# Antibody Fv design against a DUF5329 family protein

Target, a DUF5329 family protein from Thermodesulfobacteriota: MFILIFALYLSLETIPSFADVTESQKPEVEHLLEFVESSNCLFERNGSQHDGKEAAKHIKRKYKHFRDQITTTEEFIEFSGTKSTISGKNYLIYCGNNEPIESSVWLLEELTLFRNQS

Starting Fv, numbered sequentially along each chain: VH: EVQLLESGPGLVKPSQTLSLTCTVSGGSISNSRYKWSWIRQHPGKGLEWIGYINYNGNTNYNPSLKSRVAMSVDTSKNQFSLTLSSVTAADTAVYYCARIGYLYDDLDIWGQGTLVTVSS VL: DIQMTQSPSSLSASVGDRVTIACRASQSISVDLNWYQQKPGKAPKLLIYAANYLQSGVPSRFSGSGSGTDFTLTISSVRPEDFATYFCQQDYGTPYTFGQGTKVDIK

Backbone model:
């Protein structure tokens, strides 16, 4: 008894490898970017200071660059908003006369506030 | 869901001012994250970006049209508008309004388009 | 201004064919490249953003690739509903600019 096996040509094309944060987490990423953009703080990157609009633009570019590794809001903060890829120096946030704060701490605190208000 | 709809005269005489309005529904034009854009498509041709405006009225115009173009917002009516002065037959096109997405600056929502013909 | 050049200007394909459309930028635009589908009498519809992210609701037979100056839209197995004109567009800098379009006929 011969079973006729129809050879299905399965595409060996890779499944799209790029994941994003979930649809429920996109509002969190948007909130954090708006929080950076609208801040009156200075964002220190590699020894240079930038306003909130410049900082948000830079973080967006890193988000696109590290997109293969970013599937959660916490990973967005880690890969896009924490430190320089080249120098390894943490980003610092200068708000008025306050002591500078690491960007990762600043963003995680805001994420916690955002999650608690929903 | 957010929807955009163009409105305005379909026929404009040469040398006059073309005026269009885009009405936003299902969302707010006052959202500081988005920019609101006009794009046009000439008959049988590609797409040309005209410019964008944010809720504060800050604009960015295509340099090719900058001397003739103005945009405005009316947040109370949830609308933004385009004027193009001193029109010629070369301004005949389908005019689209669209939203620029916050994360990726993509044109993520489009109106249906409105044909404007410049003819005597 | 950043010029976007598409090739081919038009093509015909049979159902089930693999279709590729090229888009080239006159300077590096990183991954700041979007693809739109426009059916006759309709507005453009976003298919792909940031070079290779598929917009929600777009079939998985569509994919994008590339970075820098050279980008590709691929339809892995063309269907009759894929008859349309396809545009690439850069959002790296203003003025935002579009490719001239690629018309795909399904026969």
């Amino acid at each position: 008894m011969f079973i006729l096996i129809f050879a299905l040509y399965l595409s060996l094309e890779t499944i799209p490898s790029f994941a994003d944060v979930t649809e429920s987490q996109k509002p969190e990423v948007e909130h954090l970017l708006e929080f950076v953009e609208s801040s009156n703080c200075l964002f220190e990157r590699n020894g240079s200071q930038h306003d909130g609009k410049e900082a948000a633009k830079h973080i967006k570019r890193k988000y696109k660059h590290f997109r293969d590794q970013i599937t959660t809001t916490e990973e967005f903060i880690e890969f896009s908003g924490t430190k320089s890829t080249i120098s390894g120096k943490n980003y610092l946030i200068y708000c008025g006369n306050n002591e500078p704060i690491e960007s990762s701490v600043w963003l995680l605190e805001e994420l916690t506030l955002f999650r608690n208000q929903s | 869901e957010v929807q955009l709809l163009e409105s305005g005269p379909g026929l404009v005489k040469p040398s006059q001012t073309l005026s269009l309005t885009c009405t936003v529904s299902g969302g707010s034009i006052s959202n500081s994250r988005y920019k609101w854009s006009w794009i046009r498509q000439h008959p049988g041709k590609g797409l040309e970006w005209i410019g964008y405006i944010n809720y504060n009225g800050n604009t960015n115009y295509n340099p090719s049209l900058k001397s003739r173009v103005a945009m405005s917002v009316d947040t109370s009516k949830n609308q933004f508008s385009l004027t193009l002065s001193s029109v010629t037959a070369a301004d005949t096109a389908v005019y689209y309004c669209a939203r620029i997405g916050y994360l990726y600056d993509d044109l993520d929502i489009w109106g249906q388009g409105t044909l404007v013909t410049v003819s005597s | 201004d950043i010029q976007m050049t598409q090739s081919p200007s038009s093509l015909s394909a049979s159902v089930g064919d693999r279709v590729t459309i090229a888009c080239r930028a006159s300077q590096s635009i990183s991954v700041d490249l979007n693809w739109y589908q426009q059916k006759p009498g309709k507005a453009p519809k976003l298919l792909i953003y940031a070079a290779n992210y598929l917009q929600s609701g777009v079939p998985s037979r569509f994919s994008g690739s590339g970075s820098g100056t050279d980008f590709t839209l691929t339809i892995s197995s063309v269907r009759p509903e894929d008859f349309a004109t396809y545009f690439c567009q850069q959002d790296y800098g203003t003025p935002y600019t579009f490719g001239q379009g690629t018309k795909v006929d399904i026969k």

The structures and the effects of the sequence changes were all computed, not measured.

1. VL D91K was computed to be unfavorable, so the starting design remained the incumbent. In CDR-L3, D91 had grazed target K64, whereas the lysine found no stable partner. Despite new hydrogen bonds from CDR-L2, VL D32 and VL Y92 lost target R61, and VH Y104 stopped packing against K64. A positive charge probably suited this basic patch poorly.

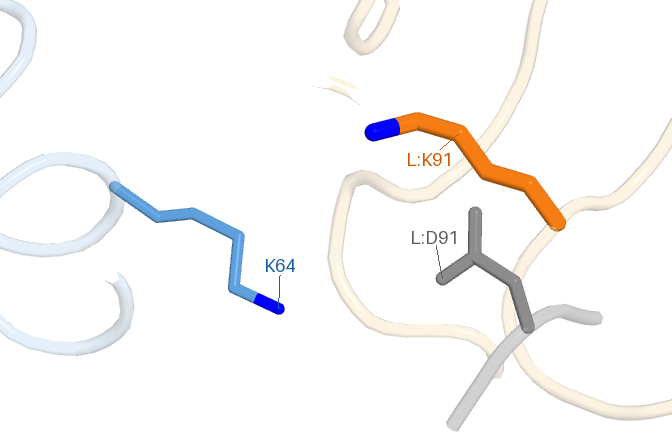
VL D91K near target K64, with the old side chain gray, the new one orange and target residues blue. These views use one predicted model apiece and draw its polar contacts as dashes; the discussion ignores those that don't recur across predictions.

2. VH R33S was predicted to bind more weakly and was dropped. The CDR-H1 arginine had packed against target E30 and E34 and formed salt bridges with both. Serine, short and neutral, only brushed the target, and the pose shifted, costing CDR-H3 hydrogen bonds to target D20, E37 and K60.

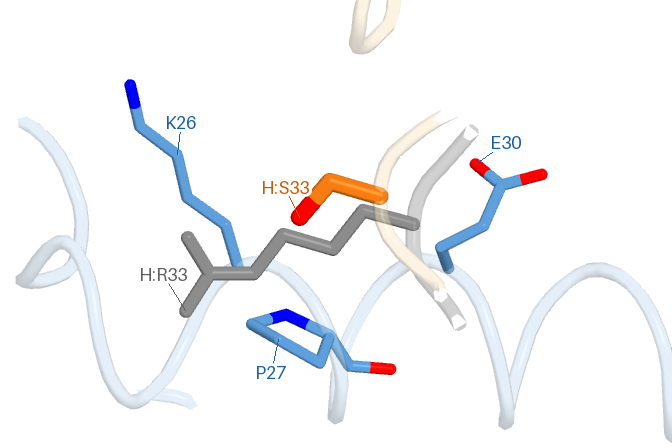
VH R33S with target K26, P27 and E30, the old binder laid onto the new pose.

3. VH Y102N was computed to be unfavorable and was not kept. This CDR-H3 tyrosine had lain against target E30, L33, E34 and K60 and hydrogen-bonded to E37. Asparagine retained only the E30 packing and a backbone hydrogen bond to K60, and the salt bridges from VH R33 to E34 and VL D32 to R61 disappeared. It was probably too small to cover this helical surface.

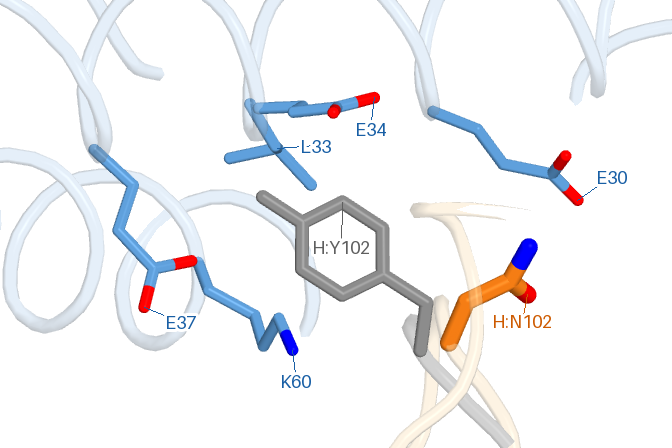
VH Y102N with target E30, L33, E34, E37 and K60.

4. VH R33N/L103Y was predicted to bind far more weakly and was discarded. With no reliable pose, its contacts could not be read. It removed the arginine that paired with target E30 and E34 and enlarged the CDR-H3 leucine that rested on E30. Variant 2 made the lost arginine a suspect, but the tyrosine's share was unknown.

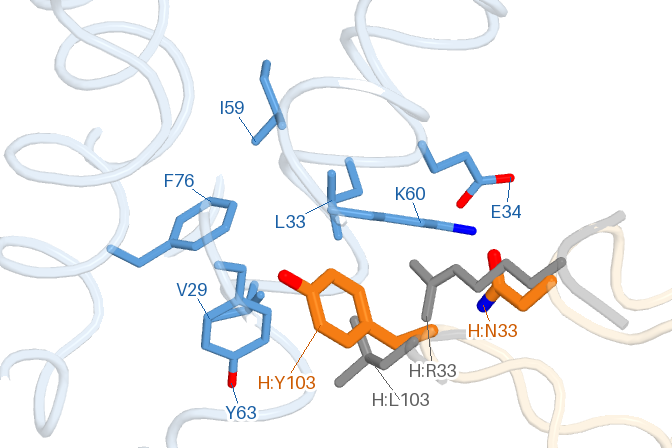
VH R33N/L103Y laid onto the earlier design's pose, with target residues including V29, L33, E34, K60 and Y63.

5. VH L103V/VL D91W was computed to be strongly unfavorable and was also discarded. The Fv could not be placed with confidence. Valine shortened the side chain that had packed against target E30, while tryptophan put bulk in place of an acid near target K64. Either could have been responsible.

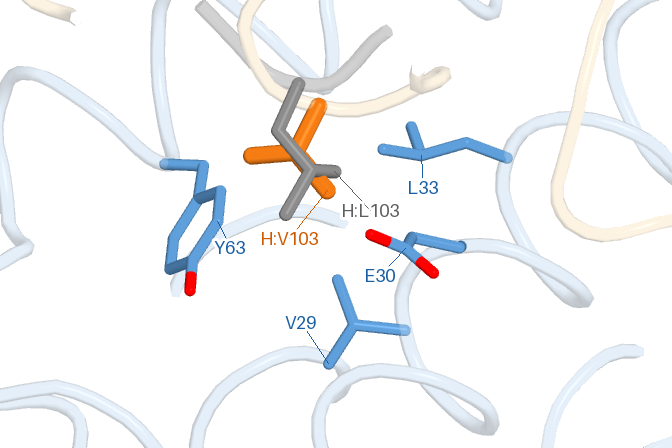
VH L103V with target V29, E30, L33 and Y63.

6. VL Y92F left predicted binding essentially unchanged, and the incumbent stayed. Phenylalanine lay against target R61 as tyrosine had, suggesting that the hydroxyl added little at this CDR-L3 position.

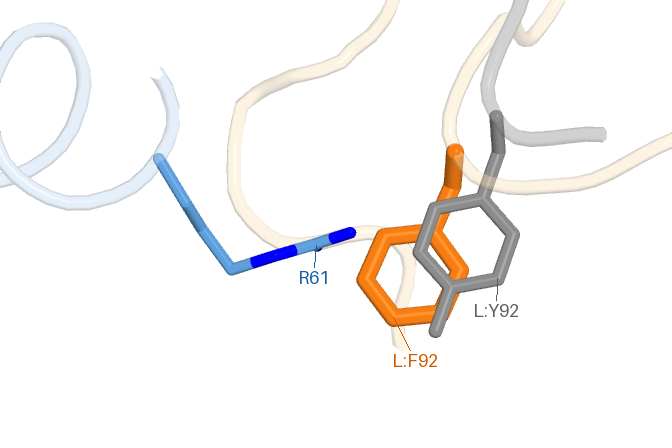
VL Y92F with target R61.

7. VH Y104M/VL N52D was predicted to bind much more weakly and was set aside. Y104, in CDR-H3, had hydrogen-bonded to target D20 and Y63 and packed against Y63 and K64. N52, in CDR-L2, had only skimmed target F18 and R67. The variant gave no dependable pose, and the swaps' effects could not be separated.

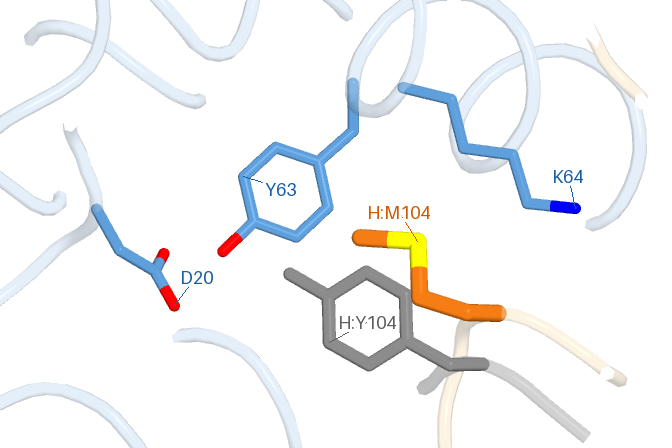
VH Y104M with target D20, Y63 and K64.

8. VH Y104N was computed to be favorable and became the incumbent. Asparagine gave up the tyrosine's contacts with target D20, Y63 and K64 and hydrogen-bonded to target R67 instead. A small polar side chain may have fitted more easily here, though the contacts alone did not explain the gain. Loss of the ring was therefore unlikely to account for variant 7 by itself.

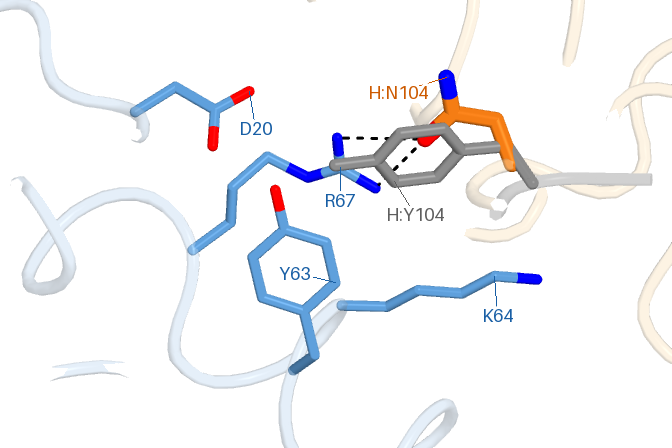
VH Y104N with target D20, Y63, K64 and R67.

9. VL Y53R was predicted to bind more tightly and was carried forward with VH N104. The CDR-L2 tyrosine had packed against target F18 and R67 and hydrogen-bonded to the backbone of A19. Arginine lost F18 but kept the rest and added a salt bridge to target D68, which plausibly outweighed the like charge of R67. Backbone hydrogen bonds also appeared from VH N104 to target K64 and from VL Y92 to target R61.

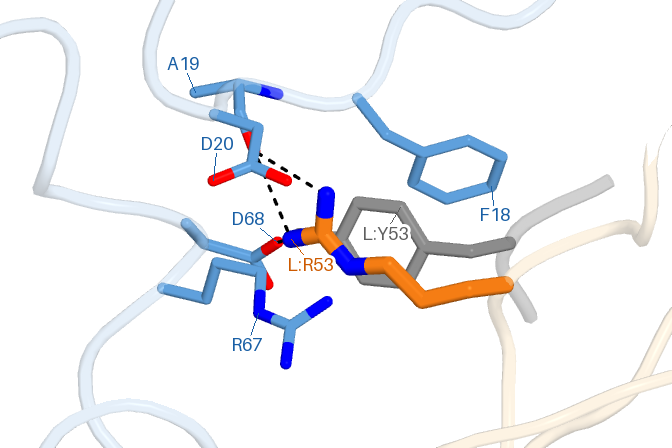
VL Y53R with target F18, A19, D20, R67 and D68.

10. VH S32D/VL R53K was computed to be highly unfavorable, leaving variant 9 the incumbent. Lysine preserved the arginine's contacts with target A19, R67 and D68. In CDR-H1, however, aspartate lost the serine's hydrogen bond to target E34, and VH Y102 lost its bond to the E34 backbone. Repulsion between the acids was the likelier cause, although neither swap was tested alone.

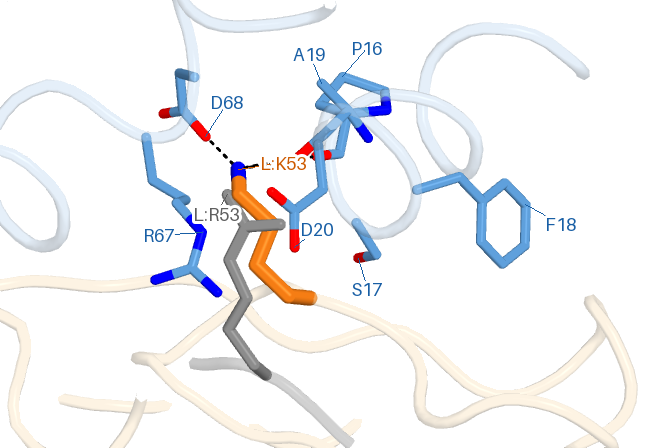
VL R53K with target residues including F18, A19, R67 and D68.

11. VH D105N/VL Y92M was predicted to bind more weakly and was not adopted. D105, in CDR-H3, had formed salt bridges with target K60 and K64, which the neutral asparagine merely grazed. Methionine gave up the tyrosine's packing and backbone hydrogen bond at target R61. Both losses may have mattered, even though VH Y102 gained packing against K60.

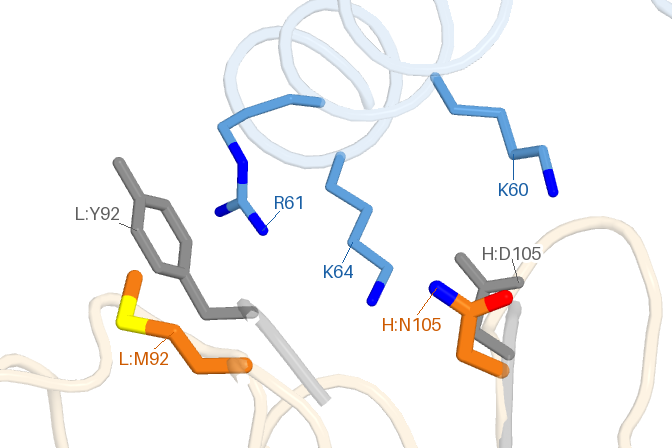
VH D105N/VL Y92M with target K60, R61 and K64.

12. VH Y102I/VL D91S was computed to be unfavorable and was dropped. Like asparagine in variant 3, isoleucine kept only target E30 and K60, and VH S32 and VH R33 lost their polar contacts with target E34. Serine also removed the salt bridge that D91 made with target K64 in the incumbent, so the cost could not be assigned to one swap.

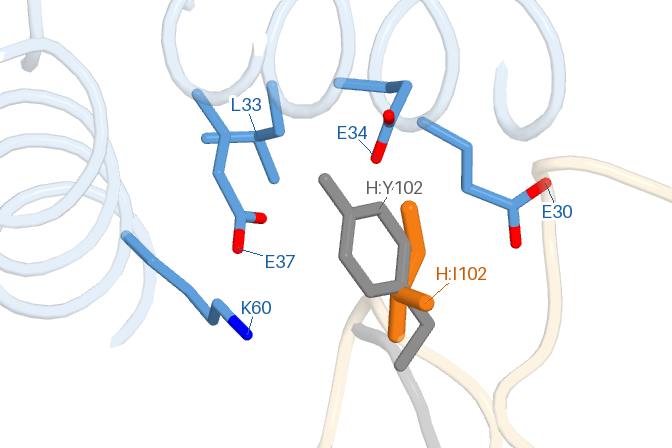
VH Y102I with target E30, L33, E34, E37 and K60.

13. VH Y102F made little difference to predicted binding, and tyrosine was retained. Phenylalanine lost the hydrogen bonds to target E34 and E37, but packed against E30, L33 and E34 and kept the backbone bond to K60. Set beside variants 3 and 12, this suggested that the ring mattered more than its hydroxyl.

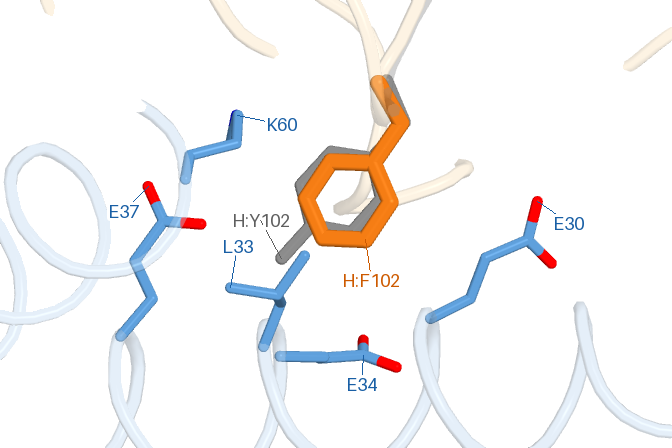
VH Y102F with target E30, L33, E34, E37 and K60.

14. VH R33V was predicted to bind far more weakly and was rejected. Valine made no lasting contact where arginine had bridged target E30 and E34, and VH K35 ended up near the like charge of target K60. Together with variant 2, this pointed to a need for reach and positive charge.

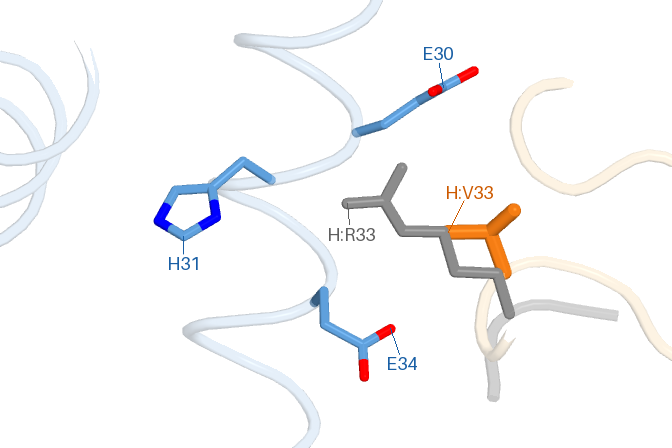
VH R33V with target E30, H31 and E34.

15. VL Y92R/G93D was computed to be favorable and became the incumbent. Despite its like charge, arginine kept the tyrosine's packing and backbone hydrogen bond at target R61. Aspartate added a salt bridge to R61 where glycine had made no consistent contact. That pairing was a plausible source of the gain, but the swaps were only tested together.

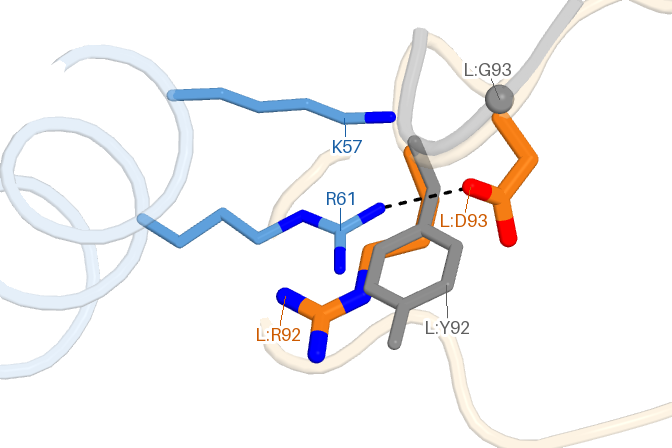
VL Y92R/G93D with target K57 and R61.

Variant 15 was the best design overall, combining VH Y104N with VL Y53R/Y92R/G93D. Its interface was modelled with confidence, and it was predicted to bind far more tightly than the start.

Final Fv: VH: EVQLLESGPGLVKPSQTLSLTCTVSGGSISNSRYKWSWIRQHPGKGLEWIGYINYNGNTNYNPSLKSRVAMSVDTSKNQFSLTLSSVTAADTAVYYCARIGYLNDDLDIWGQGTLVTVSS VL: DIQMTQSPSSLSASVGDRVTIACRASQSISVDLNWYQQKPGKAPKLLIYAANRLQSGVPSRFSGSGSGTDFTLTISSVRPEDFATYFCQQDRDTPYTFGQGTKVDIK

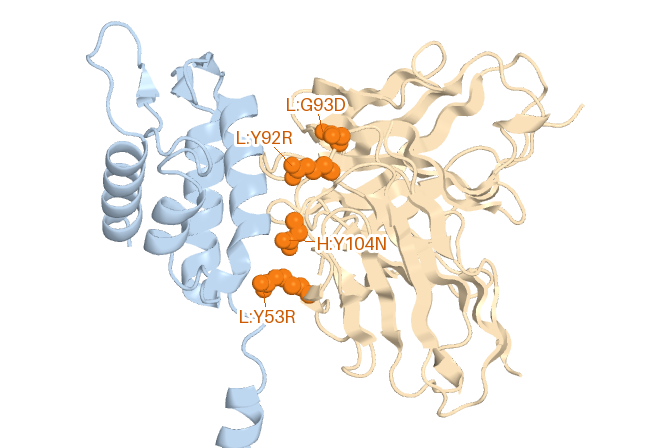
The final complex, with the target pale blue, the binder pale orange and side chains that differ from the start as orange spheres.

The predictions favored a binder that matched the target's acidic and basic helical patches. At target E30 and E34, they favored a long, positive side chain at VH 33 and an aromatic ring at VH 102 that also covered target L33. Serine at VH 32 and leucine at VH 103 stayed, though both were changed only in paired swaps. Facing target K60, R61 and K64, the best design carried acids at VH 105 and VL 32, 91 and 93, and a side chain at VL 92 able to lie against R61. Near target R67 and D68, the predictions preferred a small, polar asparagine at VH 104 and an arginine at VL 53 that reached D68. They argued against short neutral residues at VH 33, smaller nonaromatic ones at VH 102 and lysine at VL 91, and, less certainly, against an acid at VH 32 or loss of the charge at VH 105.